Refining a nanobody against a Streptococcus response regulator

The target is a LytR/AlgR family response regulator transcription factor from Streptococcus, possibly a single domain of it: MTDAELQEAIDSVLLHAYHNLSQTVSESAFVFKNGHSHIQVPFADILYFETSPTIHKVVLTTKSGHMEFYGKVSDIAKADDRLYQSHRSFVVNPENIVEVDRTNGIVHFENGESCFFSKLKLRGLIDRIEGR

The starting nanobody, numbered sequentially along its chain, is: QVQLQESGGGLVQAGGSLRLSCAASGSIDGIFKLGWYRQAPGKLRELVAAILSDGKTSYADSVKGRFTISRDNAKNTVYLQMNSLKAEDTAVYYCNARVQDDDDAYSYWGQGTQVTVSS

Folding the sequences together gives this model.
Amino acid sequence: MTDAELQEAIDSVLLHAYHNLSQTVSESAFVFKNGHSHIQVPFADILYFETSPTIHKVVLTTKSGHMEFYGKVSDIAKADDRLYQSHRSFVVNPENIVEVDRTNGIVHFENGESCFFSKLKLRGLIDRIEGR
Amino acid sequence: QVQLQESGGGLVQAGGSLRLSCAASGSIDGIFKLGWYRQAPGKLRELVAAILSDGKTSYADSVKGRFTISRDNAKNTVYLQMNSLKAEDTAVYYCNARVQDDDDAYSYWGQGTQVTVSS
Repeated sequence: MTDAELQEAIDSVLLHAYHNLSQTVSESAFVFKNGHSHIQVPFADILYFETSPTIHKVVLTTKSGHMEFYGKVSDIAKADDRLYQSHRSFVVNPENIVEVDRTNGIVHFENGESCFFSKLKLRGLIDRIEGR
Repeated sequence: QVQLQESGGGLVQAGGSLRLSCAASGSIDGIFKLGWYRQAPGKLRELVAAILSDGKTSYADSVKGRFTISRDNAKNTVYLQMNSLKAEDTAVYYCNARVQDDDDAYSYWGQGTQVTVSS
């Protein structure tokens, strides 16, 4: 096999792997259903969920904005193990975290949104960020 | 608890300017982030600009270069200077404060102020 033939074979394998990965990611969704709510959003758009001031509701913050629905953050964390409950009031998507401020207990996301993590959850949060 | 009082909204012609103000009062020592969000009819509420307690700022891409967030610590007031306004900036603007208290986190919202940009 010539060097040119080897390079073409390598390039073809990488392109195929990229397309397969891209299709898997593009089809990935977060789905949450309960007696009052049925939400479905692309997983990659999720930044975090937060307990709402309105009783029995959560606020989902996505790359495009906020939405509110019936639920609890602990149930959200159980519904999809890709999510991480960083705080009793917050469940984050580690894939979208751009910075962790360990001193102030703050998680930062790419669009300027931020939320909190508790000290007891820091190690697990870092593990999720590093293993994503 | 934190109370937020917004002011400065109104009707303005495209290309014009407005300055929004949000005065924070109450238990304000724990505020780590003050910011402005907006919601246009039929759209989700979105972040416009934020300023952290250390002075770092962030902006939505759609407003970078036109809007400036600042604060006056002596007055516990955050400002949003909005220049070169466009029709798509028409929305209800909400002030938001994020407060950290040991292991608890709280978010407080103002009542909203309407900004309408006319041609």

All structures and binding outcomes here are computational estimates, and none has been measured.

Round 1 makes F32L in CDR1 and R98K in CDR3, a pair predicted to be harmless, with no real gain. The nanobody's F32 rests against target I106 and F116, whereas the smaller leucine reaches only F116. Lysine preserves arginine's hydrogen bond to target Y48 and salt bridge to E50, and also leans on F116. The starting design remains the parent, the best so far, against which each new variant is compared.

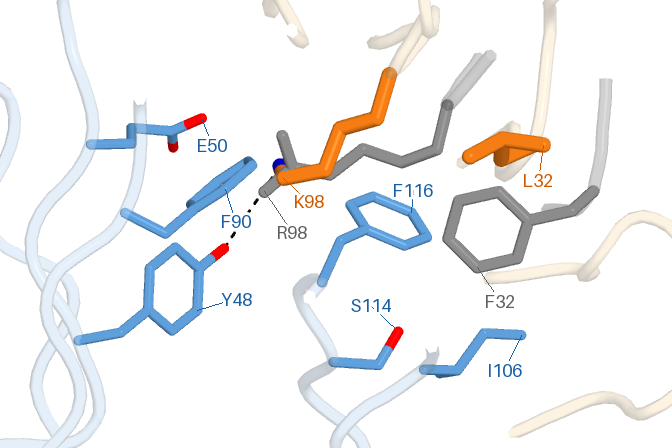
F32L and R98K near target Y48, E50, I106 and F116, with old side chains gray, new ones orange and target residues blue. The close-ups each come from a single predicted structure, whose polar contacts are dashed; a bond that most other predictions lack is treated as absent in the text.

Round 2 tries R98V and Y106S in CDR3, and the result is predicted to be harmful. The variant cannot be placed reliably on the target. Valine cannot replace arginine's bonds to target Y48 and E50, a plausible cause. The nanobody's Y106 has no consistent target contact, though it might support the loop. Neither substitution is kept.

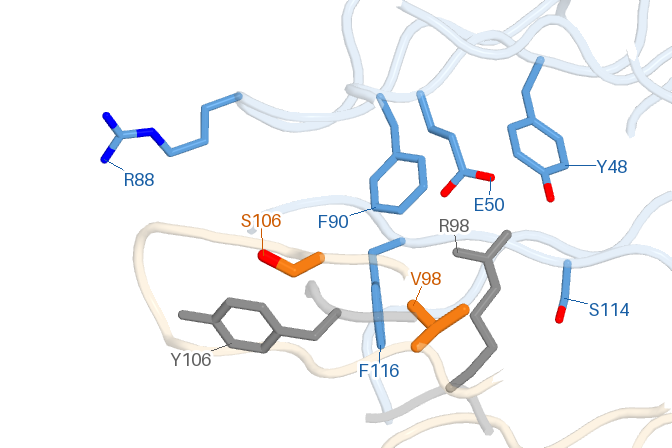
R98V and Y106S with target Y48, E50, R88 and F116.

In round 3, F32H and the CDR3 substitution D103Q are predicted to be harmless, leaving the parent in place. Histidine retains the contact with target F116 but gives up I106, which the nanobody's L52 now touches. Glutamine only grazes target H87 and R88, without D103's backbone hydrogen bond to H87. The nanobody's K33 also loses its salt bridge to target E113 while gaining a bond to the S114 backbone. The lost contacts appear dispensable or compensated.

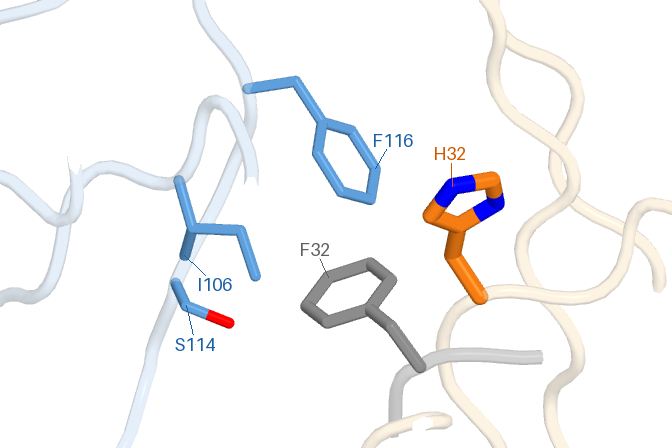
F32H beside target I106, S114 and F116.

Round 4 brings L52F and K56R into CDR2, and together they are predicted to be helpful. Leucine scarcely reaches target H108, while the larger phenylalanine lies against H108 and S114. Lysine has no consistent partner, but arginine, with its longer reach and broad charged tip, forms a salt bridge with target E99. Either or both could explain the gain, and this variant becomes the parent.

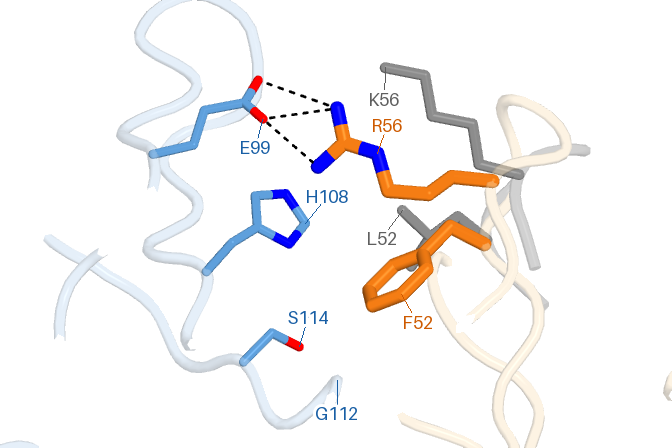
L52F and K56R with target E99, H108 and S114.

Round 5 combines S58G in CDR2 with R98W and A105S in CDR3, and is predicted to be very harmful. No dependable binding arrangement emerges. Glycine removes the hydroxyl that can bond to the target backbone at N111 and G112. Tryptophan puts a bulky, uncharged ring where arginine pairs with target E50, and serine adds polarity where alanine meets target F90 and F116. Any of these could contribute, and all are discarded.

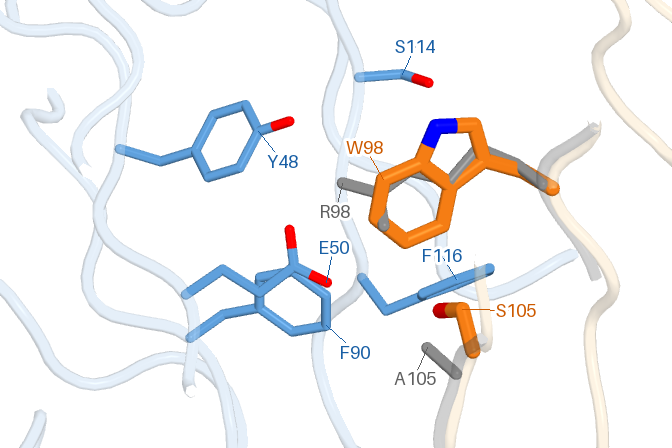
R98W and A105S, overlaid on the parent's pose, near target Y48, E50, F90 and F116.

For round 6, F52L, Y59F and R98S, the prediction is very harmful, and the modelled complex is uncertain. Leucine gives up the ring that meets target H108 and S114, while Y59F removes a hydroxyl from a CDR2 residue that just brushes target N111. Serine lacks the length and charge to pair with target E50. Since the starting design docks with L52, R98S is the likelier culprit, although it is not tested alone. The parent stays.

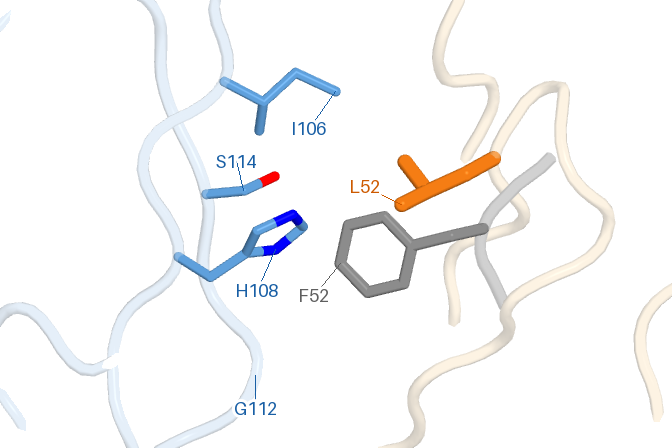
F52L beside target I106, H108 and S114.

Round 7 makes F32L, R56H and R98K, a combination predicted to be very harmful. The model finds no convincing placement. F32L and R98K were tolerated in round 1, so suspicion falls on histidine, which is shorter than arginine, mostly uncharged and poorly suited to bridging to target E99. Yet the starting design docks without that bridge, and the parent has changed since round 1, so the lost contact is an incomplete explanation. None is retained.

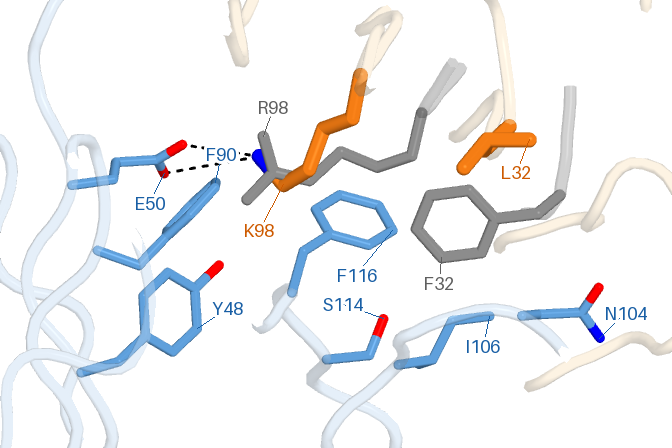
F32L and R98K with target Y48, E50, I106 and F116.

In round 8, A50R and Y59F in CDR2 are predicted to be very harmful and are dropped. The nanobody has no well-defined position on the target. Its A50 makes no consistent target contact, but a long, charged arginine may crowd the neighboring interface around target G112 and E113. Y59F is chemically milder, though its presence in round 6 as well means it cannot be cleared.

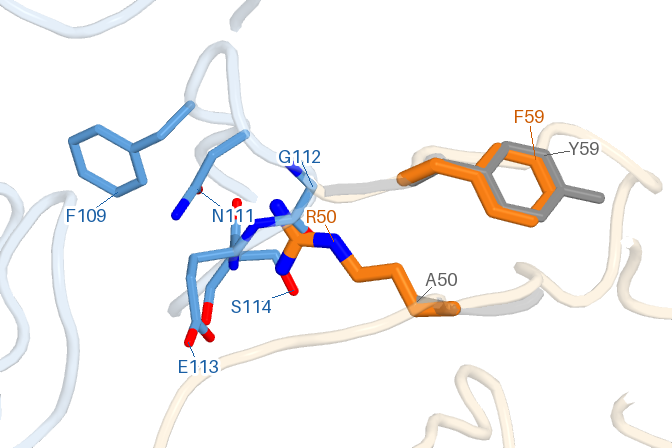
A50R and Y59F, overlaid on the parent's pose, near target N111, G112 and E113.

Round 9 introduces S58D, R98G and D103E, which prove very harmful in the prediction and leave the docking unresolved. Aspartate cannot normally donate a hydrogen bond as S58 can to the backbone of target N111 and G112. Glycine removes the whole side chain serving target Y48 and E50. D103E keeps its charge near target H87 and seems the least suspect, given round 3. The parent is unchanged.

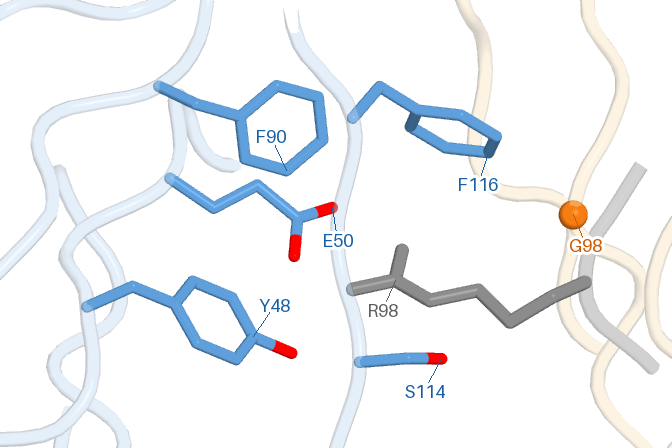
R98G with target Y48, E50 and F116.

Round 10 replaces two CDR3 aspartates through D103T and D104S, with a predicted harmless result but no advance on the parent. The backbone hydrogen bond to target H87 and the salt bridge to target R88 give way to glancing contacts, and the nanobody's R98 loses its bond to target Y48. Such interactions may be worth little when water can satisfy the same polar groups. The aspartates stay.

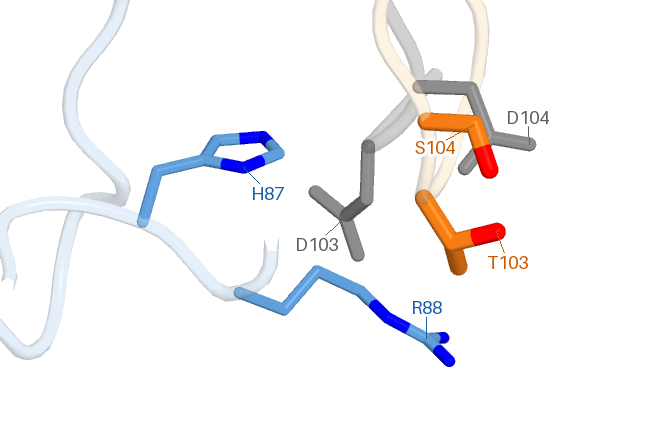
D103T and D104S beside target H87 and R88.

Round 11 pairs Q100L with S107T in CDR3, and is predicted to be helpful. Glutamine and leucine both touch target F116, but leucine offers a wholly nonpolar side chain to that aromatic ring. Threonine forms a hydrogen bond to target E50 that serine does not, perhaps because its branching holds the hydroxyl in place. The nanobody's R98 also gains a bond to the target's S114 backbone. Both substitutions pass into the new parent, with their separate contributions unknown.

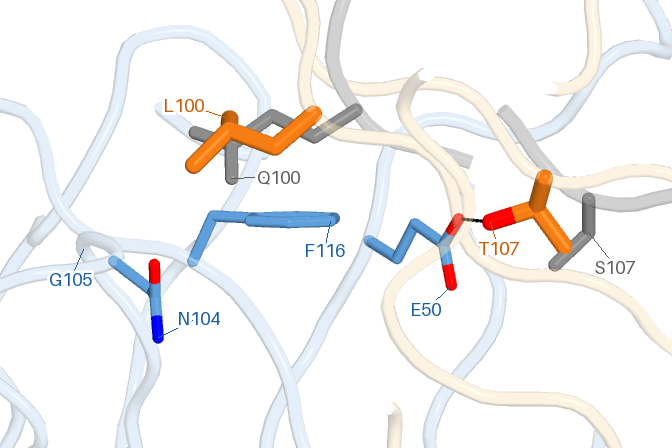
Q100L and S107T with target E50 and F116.

In round 12, R98T and A105D are predicted to be very harmful, and no trustworthy complex forms in the model. Threonine is too short to reproduce arginine's bonds to target Y48, E50 and S114. Aspartate brings a charge to the spot where alanine meets target F90 and F116, and burying it against those rings would probably be costly. Both are set aside.

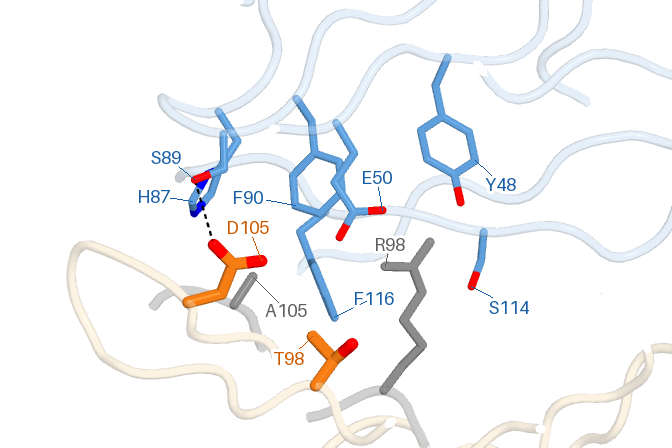
R98T and A105D near target Y48, E50, F90 and F116.

Round 13 changes the same positions with R98H and A105Y, and the prediction is harmful. Tyrosine maintains contact with target F90 and F116, but histidine finds no consistent partner. Elsewhere, the nanobody's F32 leaves target F116, its framework W109 leaves target H66, and its K33 trades the E113 salt bridge for a hydrogen bond to S114. These scattered losses suggest that the whole nanobody sits a little differently. The parent stands.

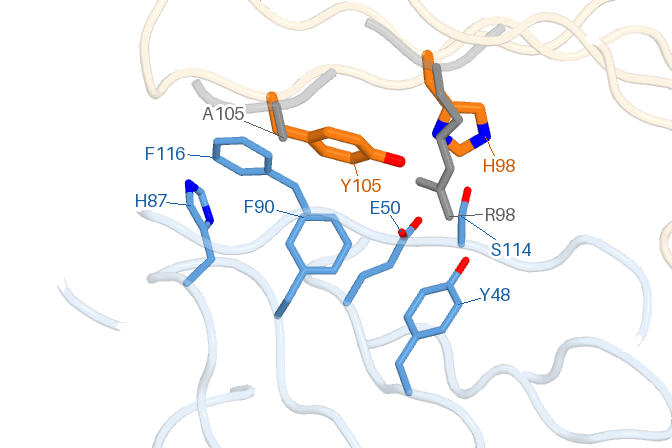
R98H and A105Y with target Y48, E50, F90 and F116.

Round 14 makes K33V in CDR1 with R98K and D101I in CDR3, and the set is predicted to be very helpful. Valine abandons lysine's bonds to target G112 and E113 and settles against F116. K98 also lies against F116, without arginine's bonds to target Y48, E50 and S114. The nanobody's position 101 has no consistent target contact before or after, so contacts cannot explain any part it plays.

The neighbors rearrange too. The nanobody's F32 leaves target I106 and F116 and its L44 leaves M67, while its I31 gains target N104 and I106 and its F52 gains I106. Better nonpolar coverage of this patch may outweigh the lost polar bonds, which also shows that a salt bridge from position 98 is not indispensable. No substitution can take sole credit, and all three enter the parent.

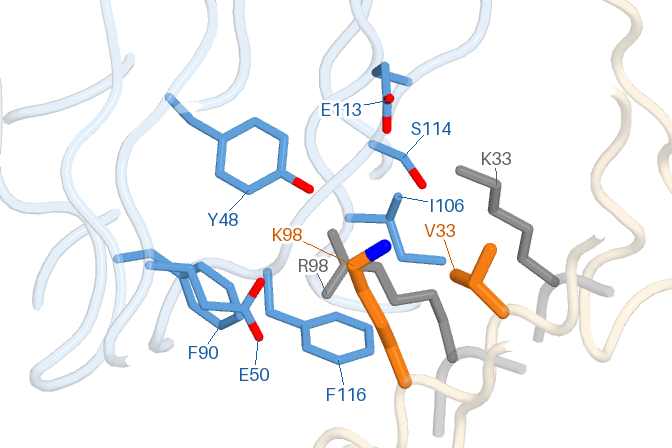
K33V and R98K with target E50, I106, E113 and F116.

Round 15 tries I31T in CDR1 and Y59D in CDR2, which are predicted to be harmless without improving on the parent. Threonine, branched like isoleucine, preserves the contacts with target N104 and I106. Neither residue at nanobody position 59 engages the target consistently, and the loss of R56's hydrogen bond to target H108 has no evident net cost. Neither substitution is carried forward.

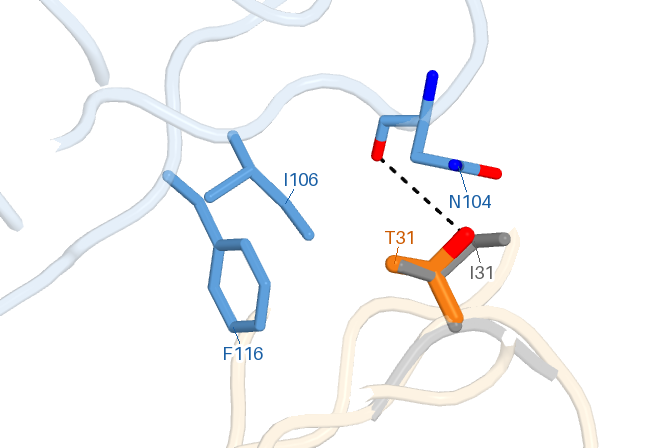
I31T beside target N104, I106 and F116.

Round 16 makes F52W and R56Q, a pair predicted to be very harmful. Tryptophan still meets target H108 and hydrogen-bonds to S114, but loses I106. Neutral glutamine gives up arginine's salt bridge to target E99 along with its hydrogen bond and close contact with H108. This echoes round 7 in suggesting that arginine matters here, although the larger ring may share the blame. Both are rejected.

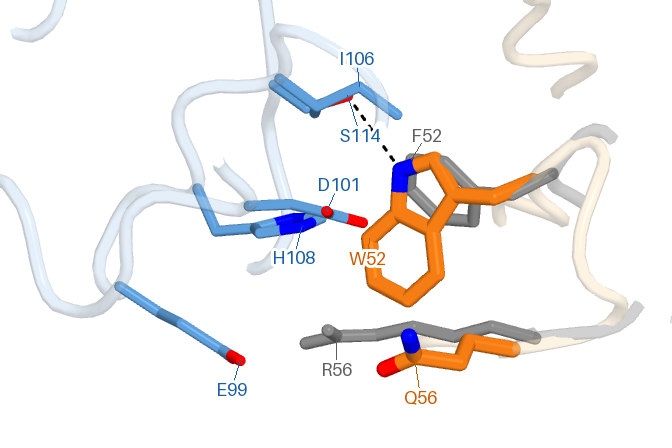
F52W and R56Q with target E99, I106, H108 and S114.

The best design overall is the round 14 variant, which carries K33V, L52F, K56R, R98K, Q100L, D101I and S107T. It has a confidently modelled interface and is predicted to bind far better than the start.

Its sequence is: QVQLQESGGGLVQAGGSLRLSCAASGSIDGIFVLGWYRQAPGKLRELVAAIFSDGRTSYADSVKGRFTISRDNAKNTVYLQMNSLKAEDTAVYYCNAKVLIDDDAYTYWGQGTQVTVSS

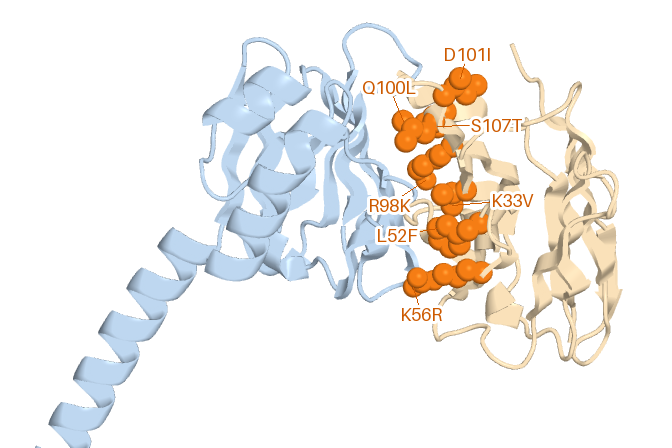
The final complex, with the target pale blue, the nanobody pale orange and side chains that differ from the start as orange spheres.

The predictions favor a nanobody that covers the target's strand residues F116 and I106 with nonpolar surface. V33, L100 and the long K98 side chain gather on F116, I31 or a threonine there meets I106, and F52 spans I106, H108 and S114. Around this patch, they favor arginine at 56 for target E99 and H108, threonine at 107 for E50, and alanine at 105 against F90. The framework supplies contacts whose importance is untested: Y37, R45 and W109 meet target H66, L44 meets G65, and Y37 and L47 meet E113.

The predictions leave some freedom at nanobody positions 32, 103 and 104. They disfavor every variant with anything but arginine or lysine at 98, as well as those that replace R56 with histidine or glutamine, S58 with glycine or aspartate, A50 with arginine, or A105 with serine, aspartate or tyrosine. Because substitutions always come in groups, these preferences are inferred from combinations. Overall, the predictions favor close nonpolar fit around target F116 and I106, even at the expense of some salt bridges.